Side-chain edits in a nanobody designed against a Prevotella LytTR family protein

The target was a LytTR family DNA-binding domain-containing protein from Prevotella, possibly one domain of it.

Target sequence: MKLKLYNRDEIFLVNLDTVLYFKAEDHYTSVYYAKDTKQFLPFWLSQLEEAIKNQTNSSESFVRAGRSHLLNFEKVVHVSVAKETVTMYDNVDTFVTVHVSRSVVKDLAKIMKDGESKDKSCRGGEKKFHKPSTGLDFIF

Starting nanobody, numbered sequentially along the chain: QVQLQESGGGLVQAGGSLRLSCVASGRIDDDTLMVWFRQAPGKERKFVAAIPDDKTSYAESVKGRFTISRDNAKNTVHLQMNSLKPEDTAVYYCHSYDFDLNKNYWGKGTQVTVSS

Predicted structure:
Amino acid sequence: MKLKLYNRDEIFLVNLDTVLYFKAEDHYTSVYYAKDTKQFLPFWLSQLEEAIKNQTNSSESFVRAGRSHLLNFEKVVHVSVAKETVTMYDNVDTFVTVHVSRSVVKDLAKIMKDGESKDKSCRGGEKKFHKPSTGLDFIF
Amino acid sequence: QVQLQESGGGLVQAGGSLRLSCVASGRIDDDTLMVWFRQAPGKERKFVAAIPDDKTSYAESVKGRFTISRDNAKNTVHLQMNSLKPEDTAVYYCHSYDFDLNKNYWGKGTQVTVSS
């Protein structure tokens, strides 16, 4: 799934399938990929959220985590409330852990638990996160 | 810094068995996820099995045929592969991920070839 972003003189392409998370900076957003790879986009995080919503079917896969992070929830494989961490897997071979606030981790943990125990008939307006079966089971 | 060394690969006929071993030079504990991956020629590396603690997880294609185990006293992880099929032919990689250090470590890989 590709995201296209424009300013006056430039076009930016972002392959959302390979993104782990976005992180807001002062005047731009960093895109984090696996293997310590990142990209700078001259857009605010809110502009990226809007672009994802308008251009793609992936808006429900990206979860806002506090003010500064937008996580690809299809990549999240582990959360730790005690350590205040979220661990992501790129669906290839790389795990990455980020630290986030306790309140964010608790919200993410609720989303993961609801996804484990729900059926598809959940009421409208509620976000559903359905991880592809990778054969991985994770322990908190 | 962890270094990983795989062994036990080779050529085997379909229906046969192999046991892979991975020896780590550094500490393996509860904060270390041990994983086997494989990469067939021209394909992306894919998950095979993981043992994050005493629990095990398997890719659907290997469930019931492969068994992952570990011996933390010897810093060793094993993959017992039974009922091998030609589609199991790949380079098998040992992988270690440390949750606290956010570090990924890879072995060199060992070739497994299953002839029909």

All structures and binding effects described here were predicted by computation, and none was measured.

The first variant put tyrosine in place of His95 in the binder's CDR3, and it came out behind in the prediction. The histidine had rested against the target's Phe95, whereas the tyrosine variant could not be placed on the target with confidence. The larger ring may have been too bulky for this spot. The starting design remained the parent, the design on which further edits were made.

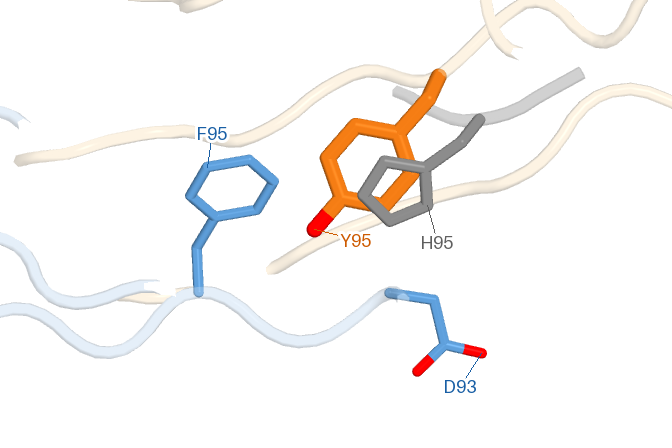
Tyrosine in place of binder His95 near target Asp93 and Phe95, with the old side chain in gray, the new one in orange and the target's residues in blue. Throughout, dashed lines are the polar contacts of just the one model drawn; the text goes by what most predictions agree on, which may be fewer bonds.

Alanine in place of Ser57 in CDR2, together with glutamine in place of Asn102 in CDR3, left the modelled interaction about as strong as before. The serine had hydrogen-bonded to the backbone of target Asp137, a residue that alanine only grazed. The longer glutamine gave up the asparagine's hydrogen bond to the backbone of target Thr97, but lay against that residue and bonded to target His99. Either the changes offset one another or neither mattered much, and the pair was set aside.

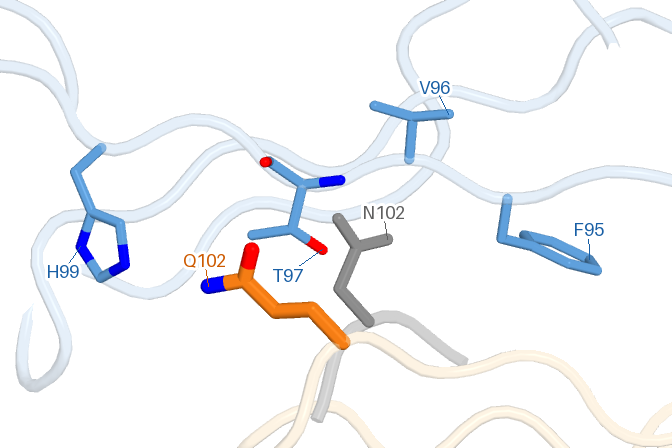
Glutamine in place of binder Asn102, with target Phe95, Val96, Thr97 and His99.

With leucine in place of Tyr97 in CDR3, the modelled interaction got weaker. The tyrosine had lain against Thr87 and Phe95 on the target's strands and hydrogen-bonded to both the backbone and the side chain of target Thr97. Leucine has neither a flat ring nor a hydroxyl, and no reliable binding mode emerged to show which loss mattered. The parent kept its tyrosine.

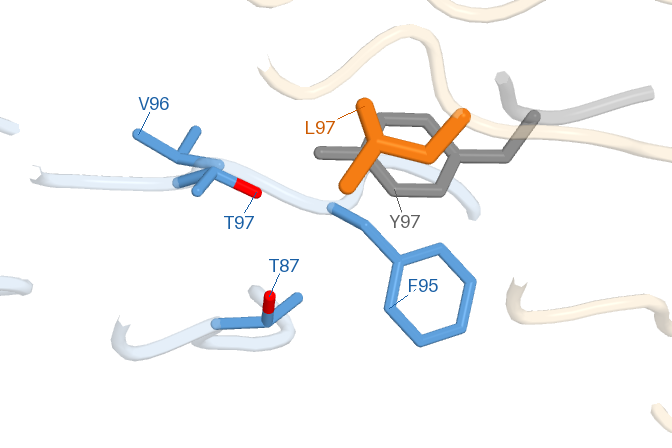
Leucine in place of binder Tyr97, with target Thr87, Phe95, Val96 and Thr97.

Aspartate in place of the binder's Asn102 came out level with the parent in the prediction. Similar in shape to asparagine, it preserved the hydrogen bond to the backbone of target Thr97 and also pressed against that residue. Elsewhere, binder Pro52 met target Phe138, while the salt bridge from binder Arg45 to target Asp93 disappeared. The added charge brought no net benefit and was not retained.

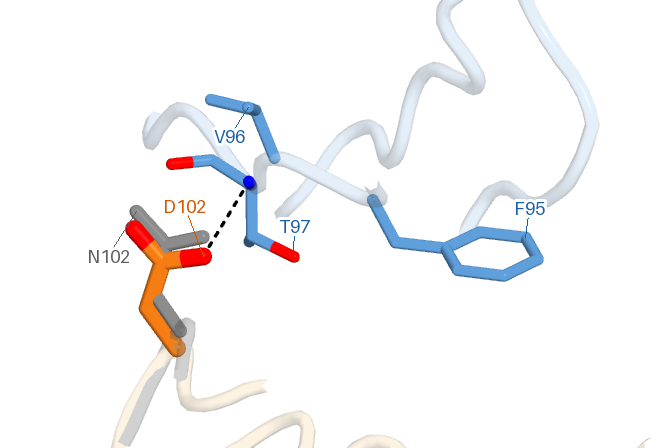
Aspartate in place of binder Asn102, with target Phe95, Val96 and Thr97.

A variant with serine in place of Leu33 in CDR1 and phenylalanine in place of Tyr58 in CDR2 fell behind in the prediction. The leucine had made nonpolar contact with target Phe95, while the tyrosine had only brushed target Gly135. The variant's position on the target was uncertain. A small polar serine would plausibly cover the target's ring poorly, but the two edits were not tested apart, so neither could be blamed alone. Both were dropped.

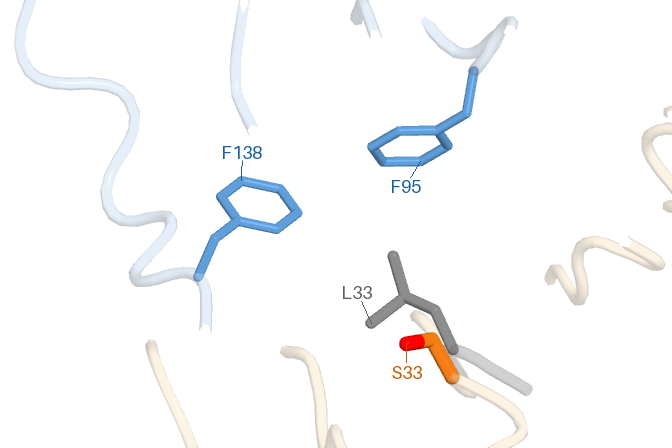
Serine in place of binder Leu33, with the variant overlaid on the parent's pose beside target Phe95 and Phe138.

Phenylalanine in place of the binder's Tyr97 made the modelled interaction stronger. Removing the hydroxyl cost the side chain its hydrogen bonds to target Thr97, but the ring stayed against target Thr87 and Phe95 and now also met Val96. A hydroxyl must shed water to enter an interface, and its bonds here may not have repaid that cost. Read alongside the leucine variant, this suggested that the ring was the valuable part of the tyrosine. This variant became the parent.

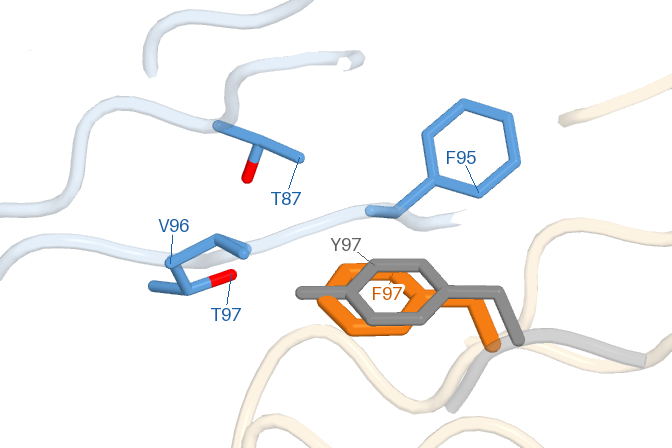
Phenylalanine in place of binder Tyr97, with target Thr87, Phe95, Val96 and Thr97.

Serine in place of Asp30 in CDR1, combined with alanine in place of the binder's Ser57, made little difference to the prediction. Neither residue at position 30 touched the target consistently. In this parent, Ser57 had bonded to the backbone of target Gly135 and rested on Leu136, whereas alanine lay against target Ile139. Binder Lys55 gained contact with target Phe140, and binder Asp100 lost its salt bridge to target Lys83. The target's C-terminal stretch appeared to accept several arrangements, and the parent was left unchanged.

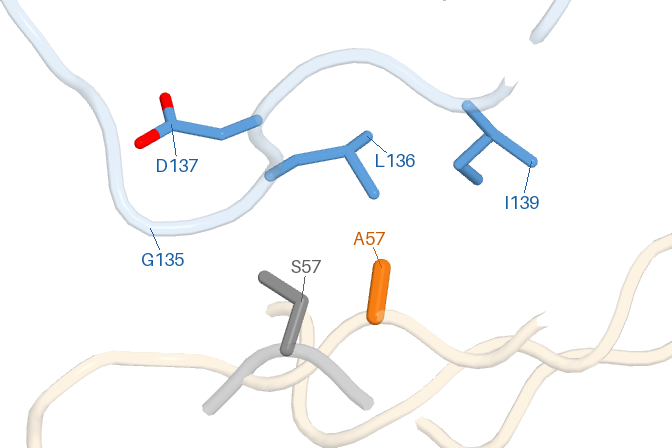
Alanine in place of binder Ser57, with target Gly135, Leu136, Asp137 and Ile139.

When isoleucine was put in place of Phe99 in CDR3, the variant came out far ahead in the prediction. The phenylalanine had lain against target His78 and Thr87. Isoleucine sat on target Thr85 instead, keeping the hydrogen bond from its own backbone to target Thr97, and binder Pro52 and Lys55 both gained contact with target Phe140. The compact, branched side chain may have fitted the strand surface better and let CDR2 settle, although the contacts alone did not account for so large a gain. The edit was carried forward.

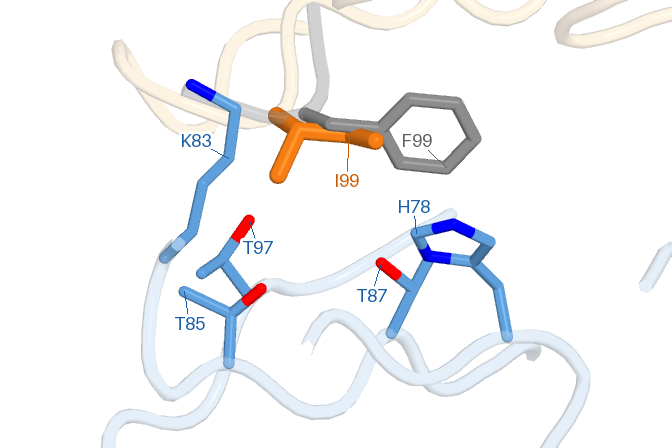
Isoleucine in place of binder Phe99, with target His78, Lys83, Thr85, Thr87 and Thr97.

On its own, serine in place of the binder's Asp30 left the modelled interaction essentially unchanged. The position again had no lasting contact with the target, which probably explained why its charge mattered so little. Binder Asn104 lost its contact with target Thr94 at no evident cost. The variant was not adopted.

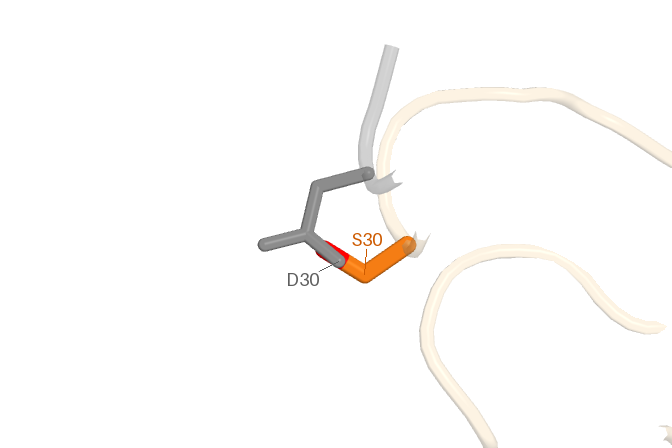
Serine in place of binder Asp30, with no target residue near enough to be drawn.

The same serine in place of Asp30, now joined by methionine in place of Pro52 in CDR2, came out ahead in the prediction. The proline had rested on target Ile139 and Phe140, but the longer, flexible methionine reached target His78, which binder position 99 had left on becoming isoleucine. Ser30 stayed clear of the target, and binder Asp31 no longer packed against target Lys83. Since the serine alone had been neutral in the same parent, methionine was the likely source of the gain, perhaps by covering the histidine's ring. Both edits passed into the new parent.

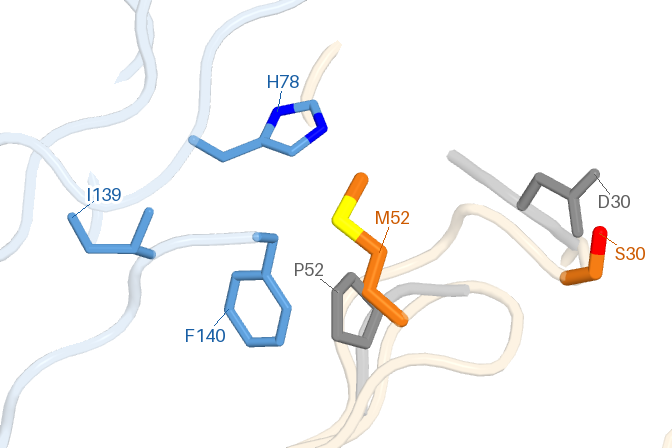
Methionine in place of binder Pro52 and serine in place of binder Asp30, with target His78, Ile139 and Phe140.

Restoring tyrosine in place of the binder's Phe97 weakened the modelled interaction. The ring still lay against target Thr87, Phe95 and Val96, and the hydrogen bonds to target Thr97 returned. However, the backbone of binder Ile99 lost its own bond to that threonine, so the hydroxyl may have displaced a useful interaction. Phenylalanine had now been preferred to tyrosine in two backgrounds, and it stayed.

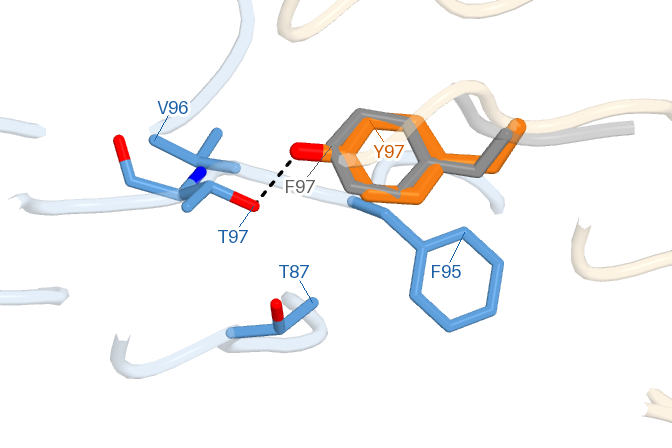
Tyrosine in place of binder Phe97, with target Thr87, Phe95, Val96 and Thr97.

The modelled interaction got much weaker with leucine in place of the binder's Phe97. Leucine touched only target Phe95, leaving Thr87, Val96 and Thr97. The losses extended to the salt bridge from binder Arg45 to target Asp93, the backbone bond from binder Ile99 to target Thr97, and the packing of binder Asn104 on target Phe95. Nonpolar character alone seemed insufficient, with the breadth of a ring needed to seat the surrounding residues. The edit was discarded.

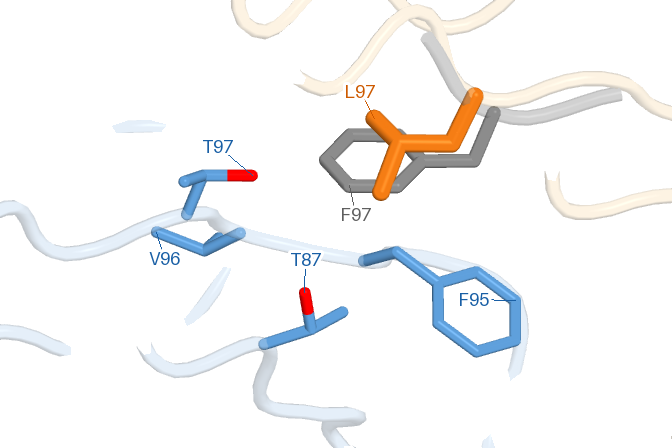
Leucine in place of binder Phe97, with target Thr87, Phe95, Val96 and Thr97.

Tryptophan in place of the binder's Phe97 finished far behind the parent in the prediction. Where phenylalanine had spanned target Thr87, Phe95, Val96 and Thr97, the tryptophan variant yielded no dependable arrangement of the complex. Its fused rings were probably too large for the site, which suggested a limit on size in both directions. Phenylalanine was again retained.

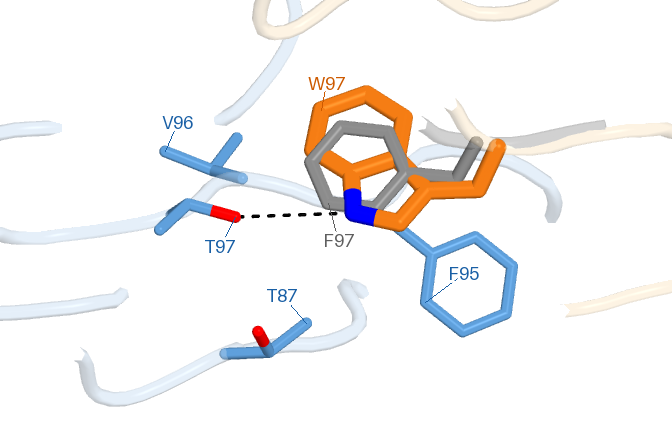
Tryptophan in place of binder Phe97, with target Thr87, Phe95, Val96 and Thr97.

A variant carrying tyrosine in place of the binder's Leu33 had a weaker modelled interaction. The tyrosine kept the leucine's contact with target Phe95 and added target His78 and Thr87, so the contacts did not explain the result. It may have crowded binder Met52 and Phe97, which already lay against those residues. The parent kept its leucine.

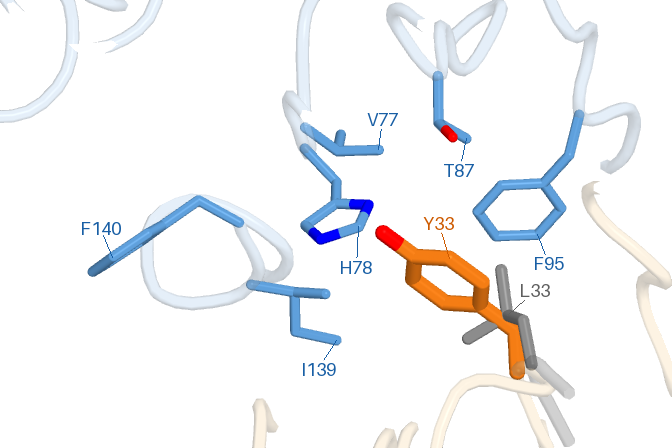
Tyrosine in place of binder Leu33, with target residues including His78, Thr87 and Phe95.

Threonine in place of Ala50 and tyrosine in place of Ser57, both in CDR2, came out roughly even with the parent in the prediction. The alanine had made no regular contact, whereas threonine met target Phe138 and Phe140. Tyrosine exchanged the serine's bond to the backbone of target Asp137 for one to the backbone of Ile139, and lay along target Phe138, Ile139 and Phe140. This end of the target may be too mobile for extra contact to pay. Neither edit was kept.

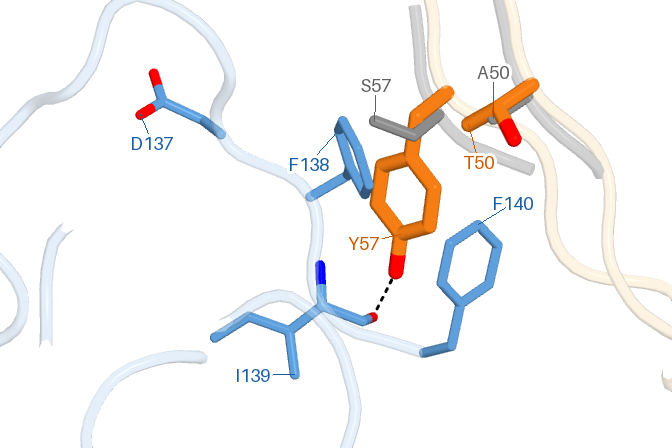
Tyrosine in place of binder Ser57 and threonine in place of binder Ala50, with target Asp137, Phe138, Ile139 and Phe140.

Tried in the current parent, aspartate in place of the binder's Asn102 left the modelled interaction neither stronger nor weaker. Both side chains lay against target Thr97 and bonded to its backbone, while binder Ile99 gained a contact with target Lys83. As before, the position seemed indifferent to the charge, and asparagine remained.

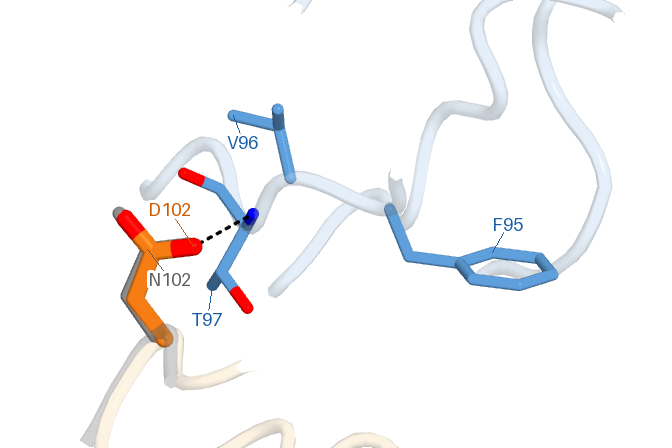
Aspartate in place of binder Asn102 in the later parent, with target Phe95, Val96 and Thr97.

The best design overall therefore carried serine in place of Asp30, methionine in place of Pro52, phenylalanine in place of Tyr97 and isoleucine in place of Phe99. It came out far ahead of the starting design in the prediction, with a confidently modelled interface.

Final nanobody: QVQLQESGGGLVQAGGSLRLSCVASGRIDSDTLMVWFRQAPGKERKFVAAIMDDKTSYAESVKGRFTISRDNAKNTVHLQMNSLKPEDTAVYYCHSFDIDLNKNYWGKGTQVTVSS

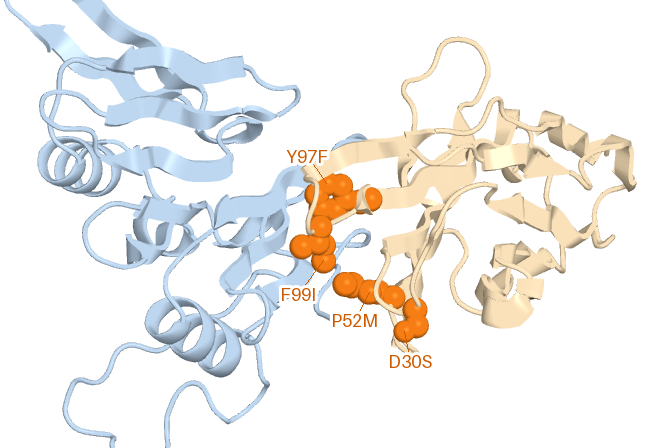
The whole final complex, with the target in pale blue, the binder in pale orange and the side chains that differ from the start as orange spheres.

Taken together, the predictions favored a close, largely nonpolar fit to the target's strands. Target Phe95 lay at the center, surrounded by binder Leu33, Val35, Phe37, His95, Phe97 and Asn104. Binder position 97 did best with a plain phenyl ring spanning target Thr87 and Phe95 to Thr97. Position 99 favored a branched aliphatic side chain on target Thr85, and position 52 appeared to favor a long, flexible one reaching target His78. Around this core, binder Asp31 and Asp100 paired with target Lys83, binder Arg45 paired with target Asp93, and binder Ile99, Asn102 and Asn104 supplied hydrogen bonds along the target strand, although the value of these polar contacts was mostly not tested in isolation.

The predictions argued against tyrosine at binder positions 33, 95 and 97, against leucine or tryptophan at 97 and, less certainly, against serine at 33. Positions 30, 50, 57 and 102 tolerated the edits tried without clear gain, and more contact with the target's C-terminal stretch brought no evident reward by itself. What the predictions favored was side chains of matching size and shape on the strand surface, even at the expense of a hydrogen bond.